The target is ribonuclease VapC from a Candidatus Bathyarchaeota archaeon.

Target sequence: MKVVDASIISAFILKEPDWEELANIVSKATTIDHAMKETLNAIWKAYEKGYISREDAETKGKALIRLFDSNLEVIDEAQVIQEAFKIALSKNTTIYDSLYIALAKLTSTKLYTLDKKQAQKSQDIVEVELLK

Starting antibody Fv, with VH and VL each numbered sequentially: VH: EVQLQQSGAELVRPGASVKLSCTASGFSITAYYMHWVKQRPEQGLEWIGRINAYVDNARYAPKFQDKATITADTSSNTAYLQLSSLTSEDTAVYYCTRQASPSRHYLDYWGQGTTLTVSS VL: DIQMTQTTSSLSASLGDRVTISCRASQDIHKFLNWYQQKPDGTVKLLIYYTDRLESGVPSRFSGSGSGTDYSLTISNLEQEDIATYFCQQYGNNLMTFGGGTKLEIK

Predicted starting complex, target first:
Amino acid sequence: MKVVDASIISAFILKEPDWEELANIVSKATTIDHAMKETLNAIWKAYEKGYISREDAETKGKALIRLFDSNLEVIDEAQVIQEAFKIALSKNTTIYDSLYIALAKLTSTKLYTLDKKQAQKSQDIVEVELLK
Amino acid sequence: EVQLQQSGAELVRPGASVKLSCTASGFSITAYYMHWVKQRPEQGLEWIGRINAYVDNARYAPKFQDKATITADTSSNTAYLQLSSLTSEDTAVYYCTRQASPSRHYLDYWGQGTTLTVSS
Amino acid sequence: DIQMTQTTSSLSASLGDRVTISCRASQDIHKFLNWYQQKPDGTVKLLIYYTDRLESGVPSRFSGSGSGTDYSLTISNLEQEDIATYFCQQYGNNLMTFGGGTKLEIK
Repeated sequence: MKVVDASIISAFILKEPDWEELANIVSKATTIDHAMKETLNAIWKAYEKGYISREDAETKGKALIRLFDSNLEVIDEAQVIQEAFKIALSKNTTIYDSLYIALAKLTSTKLYTLDKKQAQKSQDIVEVELLK
Repeated sequence: EVQLQQSGAELVRPGASVKLSCTASGFSITAYYMHWVKQRPEQGLEWIGRINAYVDNARYAPKFQDKATITADTSSNTAYLQLSSLTSEDTAVYYCTRQASPSRHYLDYWGQGTTLTVSS
Repeated sequence: DIQMTQTTSSLSASLGDRVTISCRASQDIHKFLNWYQQKPDGTVKLLIYYTDRLESGVPSRFSGSGSGTDYSLTISNLEQEDIATYFCQQYGNNLMTFGGGTKLEIK
């Protein structure tokens, strides 16, 4: 099983460069429910900056719901929040980033991310795969 | 109040198909995953699958992939379970049930069950 | 694929007893485990979620515990209404898998 953070999911949904290489990673993975909000915000930002149309943003939102429904095991942040808070304090990182680290730690699962800082902060706590 | 009302008992012949229904009240089936569970006394409870009625997408346990079809009609707030090519192995009580939320993987409300008997 | 085993299929106890029902997973399920009660009339309800969290309206005499592969449901001060079959259920591999059930009878 793989843990993916919002950087992976957002890159796949928004079809960022090399997004095709993420397909196998997101096809069967676990994440925190907060990733839905983070990815929807990324879609909204792309629309606000004029990179995608309103219609395309709505299509990507539905695709995101299908991804969460069919491919992702979505875990309630409440299950990991206490561990996430301990990690956030020890690594001087946000609670939001620490949720994914905590999930990977508590399930003994590799964390996949496209975010260098996420990988650097988590690599001595969990096994990490930094893509790109 | 949350309620799941299932259709009545069915007696069918081997080789036929059957479609069981589950009508929800007190919530919209577009907001919650709807699940189906099979119970035979000697085998206990078996998860069949679930549907996300908002995007019309169903997911099945491997054992039921070629046996079951789960659909929904959002205008009637009703989920359906269709079973094909019926055999005596399909004789069971079938429950519909609701998942508490997409990230809370527990089944918080259950229908009363529908008895299916497959008999020659 | 994760198998859930409830090795005790039937259990008899007296009113007021403390009863423990066991459930074992074929691999670590990281506390992703729920307990359900099925009354003799077929009515099913959720008792406990996430190993040890009590569902609203469930009496406090019910409790859950466990980690890794080994989980249990405990009923303290057994009452007549506790006559039922108890099922564990895991969700730690993108599938839901139930145990075979433990039927509780009161002598």

Every structure and outcome described here comes from computation, and none has been measured.

The starting design, our first reference, has no reliably placed binding position, so VH Tyr54 and Val55 in CDR-H2 have no known partners. What does VH Y54K + V55D do?

Prediction: The pair is computed to be unfavorable. The antibody still finds no definite position, so contacts cannot explain the result.

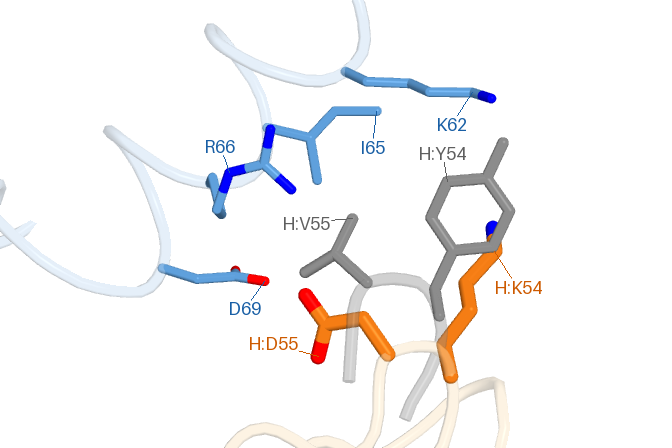
VH Y54K + V55D near target Lys62, Ile65, Arg66 and Asp69, with old side chains gray, new ones orange and target residues blue. Each close-up shows one of several predicted models, with close polar atoms joined by dashes; some don't hold up in repeat predictions, and the text doesn't count them.

VL Phe32 in CDR-L1 likewise has no assignable partner. How does the smaller side chain of VL F32V fare?

Prediction: This substitution is computed to be favorable, and the variant becomes the reference. VL Val32 makes no consistent contact with the target, so the reason is unclear.

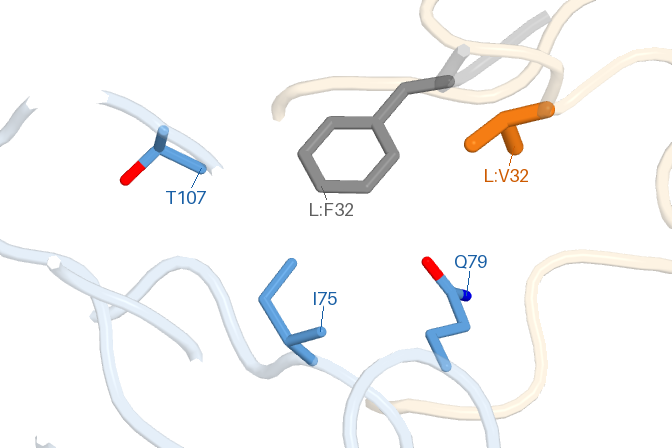
VL F32V near target Ile75, Gln79 and Thr107.

VH Pro102 in CDR-H3 now rests against target Val74, a strand residue. What happens with VH P102F?

Prediction: The variant is computed to be unfavorable, and its placement becomes uncertain. In this setting, the loop may depend on proline's rigidity or lack room for an aromatic ring.

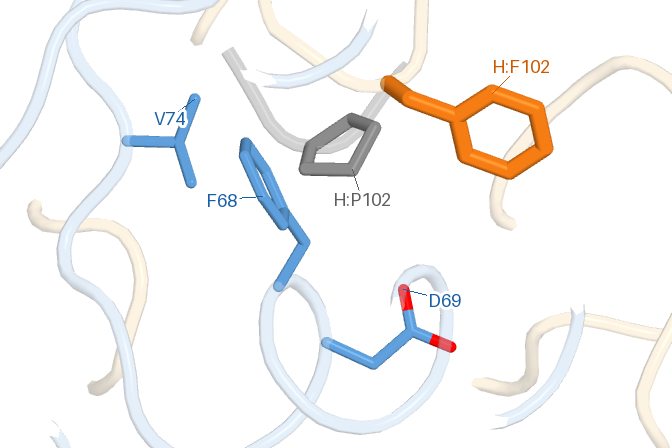
VH P102F near target Phe68, Asp69 and Val74.

With VH Pro102 still on target Val74, VL Asn93 in CDR-L3 grazes target Glu73. What about VH P102L + VL N93P?

Prediction: The combination is computed to be strongly unfavorable, and no reliable docking remains. Removing one proline and adding another could reshape both loops, but their effects cannot be separated.

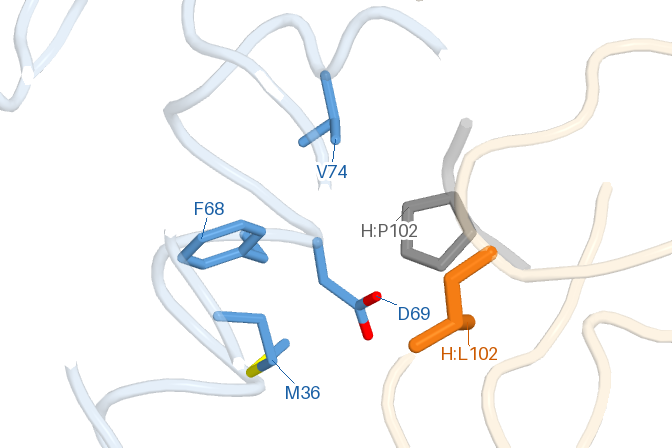
VH P102L near target Met36, Phe68, Asp69 and Val74.

VL Tyr50 in CDR-L2 brushes target Asp76 and Gln79, while VL Gly92 in CDR-L3 has no lasting contact. What follows from VL Y50L + G92R?

Prediction: Together they are computed to be favorable, giving a new reference. VL Leu50 packs against target Gln79, VL Arg92 forms a salt bridge with target Glu73, and VL Asn94 gains a hydrogen bond to the target's Ser70 backbone. The charge pair is a plausible cause, though this variant does not isolate it.

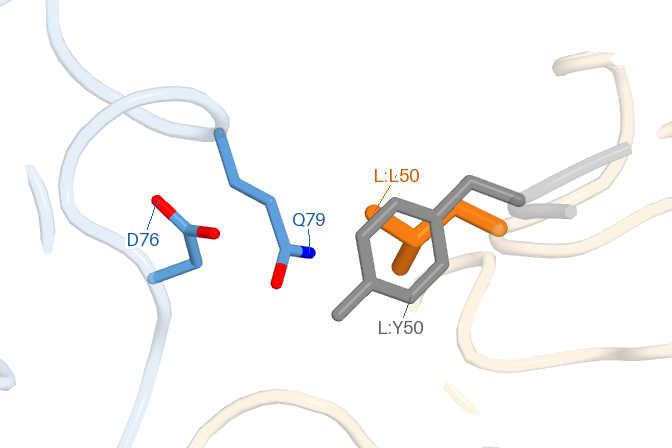
VL Y50L near target Asp76 and Gln79.

In this reference, VH Pro102 lies against target Val74 and VL Val32 only skims target Gln79. How does VH P102F + VL V32F compare?

Prediction: The pair is computed to be favorable and is carried forward. The restored VL Phe32 packs against target Ile75, Gln79 and Leu106, while VH Phe102 has no stable contact. VH Arg104 and VL Asn93 pick up target Asp76 and Met1, although VH Val55 and VL Asn94 lose contacts. A ring may suit this largely hydrophobic patch now that VL Arg92 is present. Each phenylalanine fared worse in an earlier background, so context appears to matter.

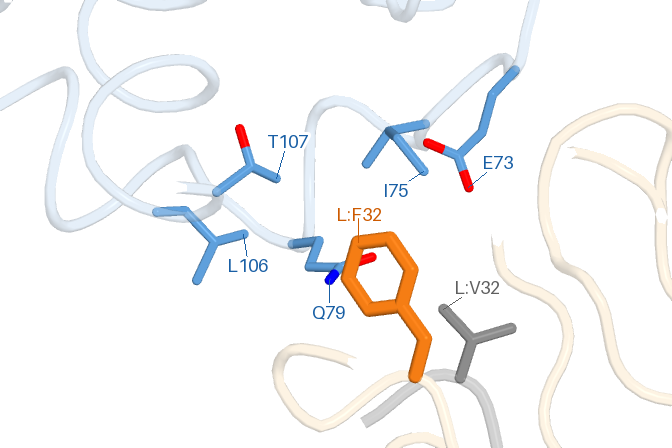
VL V32F near target Glu73, Ile75, Gln79, Leu106 and Thr107.

VL Arg92 pairs with target Glu73, and VL Asn93 touches target Met1 while its backbone hydrogen-bonds to Glu73. What if VL R92L + N93R moves the positive charge along by one position?

Prediction: The move is computed to be strongly unfavorable. VL Leu92 touches target Met1, and VL Arg93 keeps the backbone bond but forms no salt bridge. VL Asn94 gains a bond to target Glu73, but VH Tyr33 and Val55 lose contacts with the helical target residues Ile65, Arg66 and Asp69. The charge probably needs to sit at position 92.

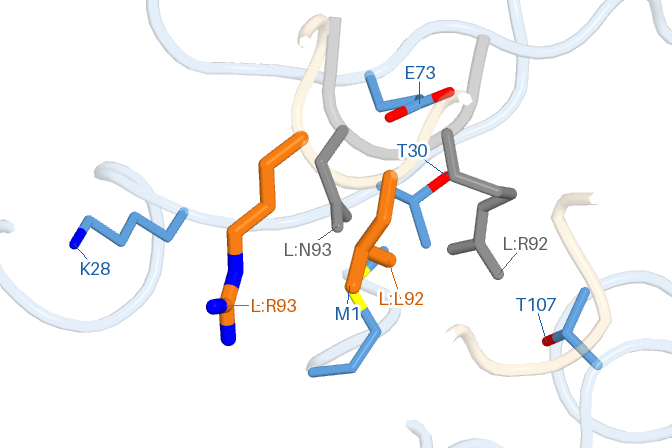
VL R92L + N93R near target Met1, Lys28, Thr30, Glu73 and Thr107.

VH Arg59 in CDR-H2 hydrogen-bonds to the backbone of target Ser70, and VL Arg92 holds its salt bridge to target Glu73. What is the effect of VH R59I + VL R92K?

Prediction: This variant is computed to be unfavorable. VH Ile59 makes no persistent contact, and VL Lys92 lies against target Met1 without the salt bridge. VH Ser103 shifts from target Asp33 toward Ile75 and Asp76, and CDR-H2 loses target Ile65. Lysine may lack the reach and geometry of arginine, though the loss at VH 59 could also be responsible.

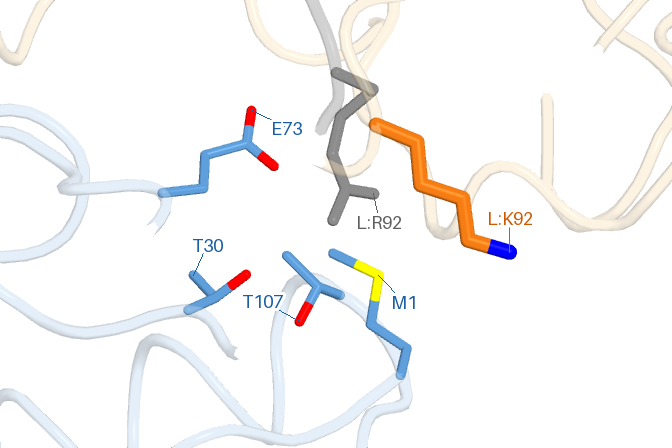
VL R92K near target Met1, Thr30, Glu73 and Thr107.

VH Arg50 in CDR-H2 donates a hydrogen bond to the backbone of target Asp69. How does VH R50Y fare?

Prediction: The substitution is computed to be roughly neutral, and the reference stays. VH Tyr50 makes the same bond, while VH Phe102 gains packing against target Asp33 and Phe68, and VH Val55 against Lys62. Either donor seems adequate here.

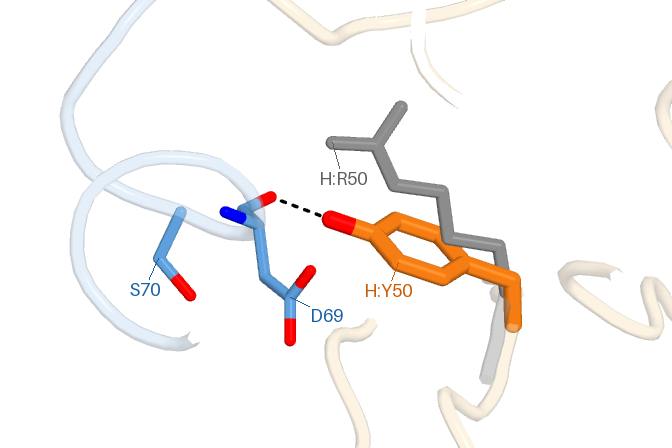
VH R50Y near target Asp69 and Ser70.

VL Arg92 remains paired with target Glu73. What does VL R92Y do on its own?

Prediction: Tyrosine here is computed to be strongly unfavorable, leaving the antibody without a dependable position. This single substitution isolates the arginine's importance, and suggests that a neutral ring cannot replace its charge pair.

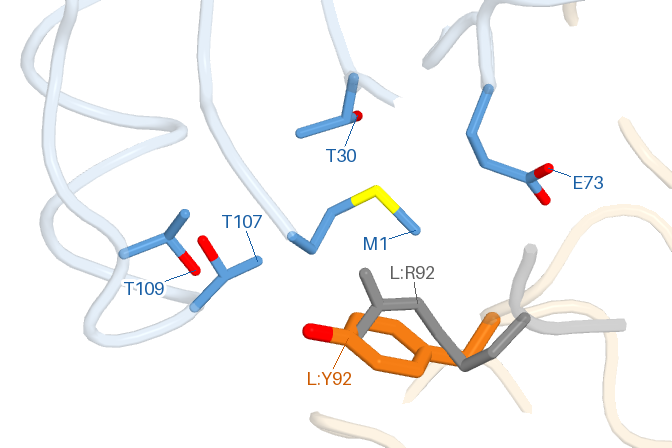
VL R92Y near target Met1, Thr30, Glu73, Thr107 and Thr109.

VH Asn57 in CDR-H2 hydrogen-bonds to target Asp69 and Ser70. What comes of VH N57H?

Prediction: Little changes in the computed outcome, so the asparagine is kept. VH His57 bonds to target Asp69 and packs against both residues. VL His30 gains a bond to the target's Thr107 backbone, while VH Tyr33 and Val55 each lose a contact. Histidine probably preserves enough of the polar interaction.

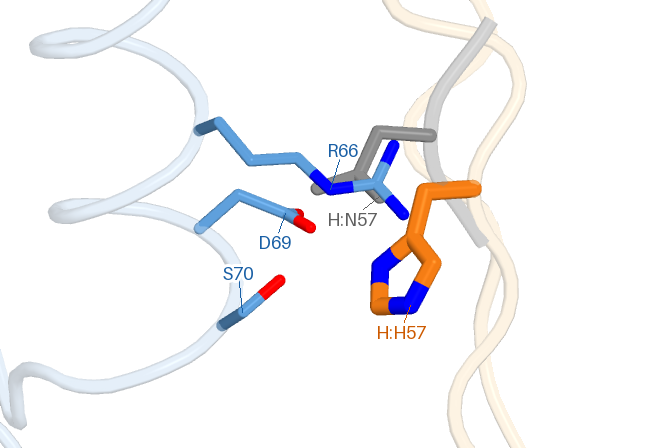
VH N57H near target Arg66, Asp69 and Ser70.

VH Ser103 in CDR-H3 hydrogen-bonds to target Asp33 and fits against Val74 and Asp76. VL Asn93 touches target Met1 and bonds through its backbone to Glu73. What happens with VH S103I + VL N93V?

Prediction: The two are computed to be strongly unfavorable, and the docking becomes unreliable. Isoleucine puts hydrophobic bulk between two aspartates where a hydroxyl had fitted, which may be costly, but the valine could contribute too.

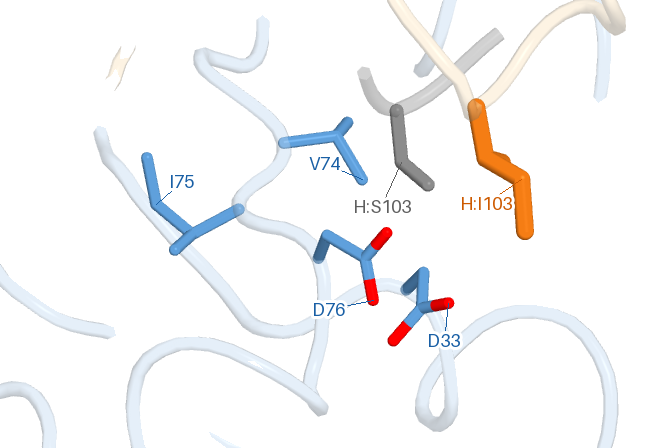
VH S103I near target Asp33, Val74, Ile75 and Asp76.

Back at VH Asn57, with its bonds to target Asp69 and Ser70, how does VH N57Y compare?

Prediction: It is computed to be unfavorable. VH Tyr57 packs against target Arg66, Asp69 and Ser70 but hydrogen-bonds to none, and VH Val55 loses its backbone bond to Arg66. Histidine lost that backbone bond too, so the likelier cause is the missing bond to target Asp69.

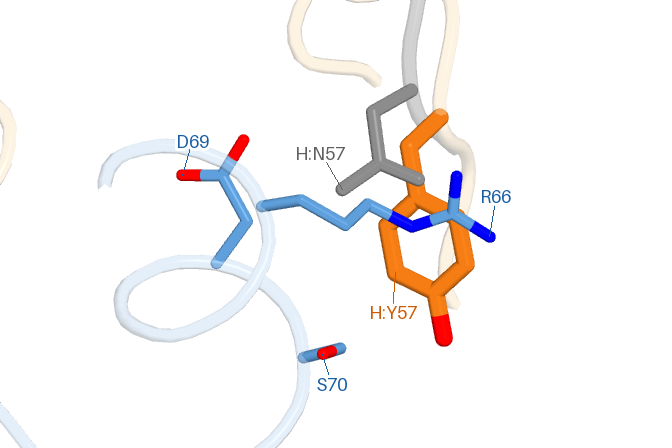
VH N57Y near target Arg66, Asp69 and Ser70.

VL Arg92 and Asn93 both engage target Glu73, the latter also touching Met1. What about VL R92L + N93G?

Prediction: This pair is computed to be unfavorable. VL Gly93 retains the backbone bond, but VL Leu92 trades the salt bridge for contact with target Met1. VH Ser103 gains contacts, while VH Tyr33, Tyr54 and Val55 lose packing. The penalty is smaller than with R92L + N93R, so beside Leu92, position 93 seems to tolerate glycine better than arginine.

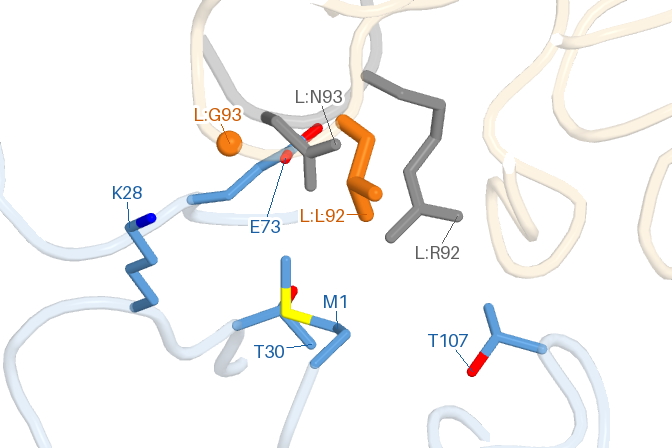
VL R92L + N93G near target Met1, Lys28, Thr30, Glu73 and Thr107.

VH Val55 packs against target Ile65 and Arg66, with a backbone bond to the latter, and VL Leu50 rests on target Gln79. What does VH V55I + VL L50Y bring?

Prediction: The combination is computed to be favorable and becomes the reference. VH Ile55 extends its packing to target Asp69. The restored VL Tyr50 hydrogen-bonds to target Asp76 and packs against it and Gln79. VH Arg50 also gains a salt bridge to target Asp69, and VH Phe102 settles on Asp33 and Val74. Fuller packing and the added hydroxyl may both help.

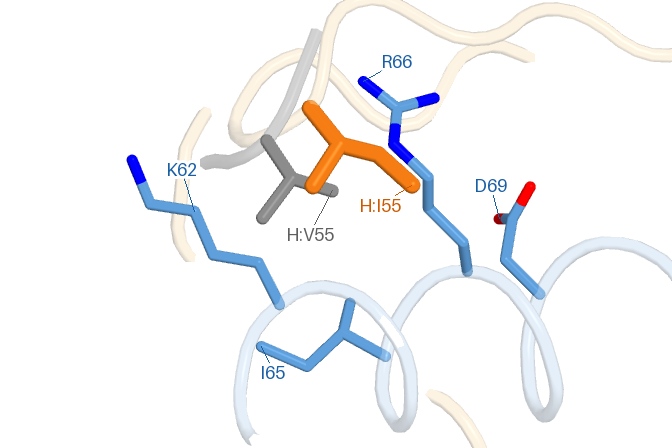
VH V55I near target Lys62, Ile65, Arg66 and Asp69.

VL Phe32 covers target Ile75 and Leu106, while VL Arg92 pairs with target Glu73 and leans on Thr107. How does VL F32L + R92T fare?

Prediction: The variant is computed to be strongly unfavorable. VL Leu32 only grazes target Glu73, Ile75 and Gln79, and VL Thr92 scarcely reaches Glu73. VL His30 and Arg53 lose their bonds to the target backbone at Leu106 and Ala78. The smaller side chains probably loosen the light chain's hold.

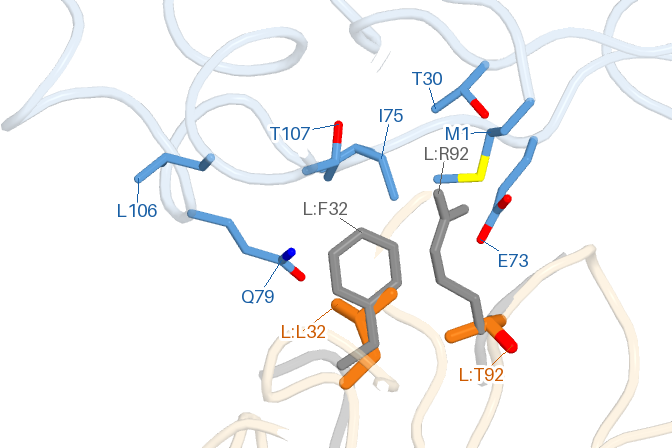
VL F32L + R92T near target Met1, Thr30, Glu73, Ile75, Gln79, Leu106 and Thr107.

VH Tyr33 in CDR-H1 hydrogen-bonds to target Asp69. What does VH Y33K do?

Prediction: Lysine is computed to be favorable and is kept. VH Lys33 forms a salt bridge with target Asp69, although VH Ile55 loses its packing on target Ile65. A positive charge likely complements this carboxylate better than a neutral hydroxyl does.

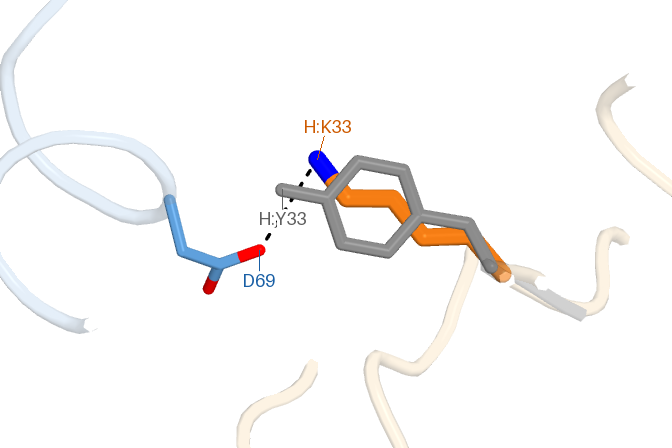
VH Y33K near target Asp69.

That variant is the best overall. It carries VH Y33K + V55I + P102F and VL G92R, is computed to be far more favorable than the start, and has a confidently modelled interface.

Final sequence: VH: EVQLQQSGAELVRPGASVKLSCTASGFSITAYKMHWVKQRPEQGLEWIGRINAYIDNARYAPKFQDKATITADTSSNTAYLQLSSLTSEDTAVYYCTRQASFSRHYLDYWGQGTTLTVSS VL: DIQMTQTTSSLSASLGDRVTISCRASQDIHKFLNWYQQKPDGTVKLLIYYTDRLESGVPSRFSGSGSGTDYSLTISNLEQEDIATYFCQQYRNNLMTFGGGTKLEIK

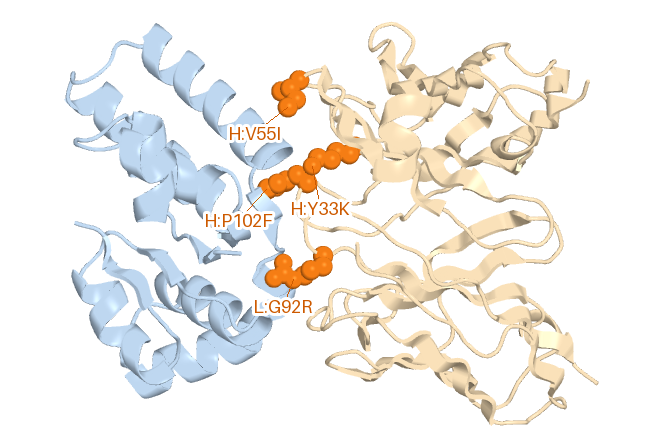
The final complex, with the target pale blue, the binder pale orange and side chains that differ from the start as orange spheres.

The predictions favor a binder that meets this target's acidic residues with well-placed positive charges and hydrogen-bond donors. Target Glu73 calls for arginine at VL 92, as every variant replacing it fares worse. Target Asp69 favors lysine at VH 33, supported by VH Arg50, Asn52 and a compact polar residue at VH 57, while VH Arg59 bonds to the neighboring Ser70 backbone. Target Asp76 is met by VH Arg104 and VL Tyr50, and target Asp33 by the small VH Ser103.

Around these polar contacts, the predictions favor VL Phe32 on target Ile75 and Leu106, VH Phe102 on target Phe68 and Val74, and VH Tyr54 and Ile55 along the helix bearing target Ile65 and Arg66. These packing preferences rest on combined substitutions, and the phenylalanines depend on context. The predictions argue against moving or replacing the arginine at VL 92, putting tyrosine at VH 57 and, less certainly, filling VH 103 with a bulky hydrophobic side chain.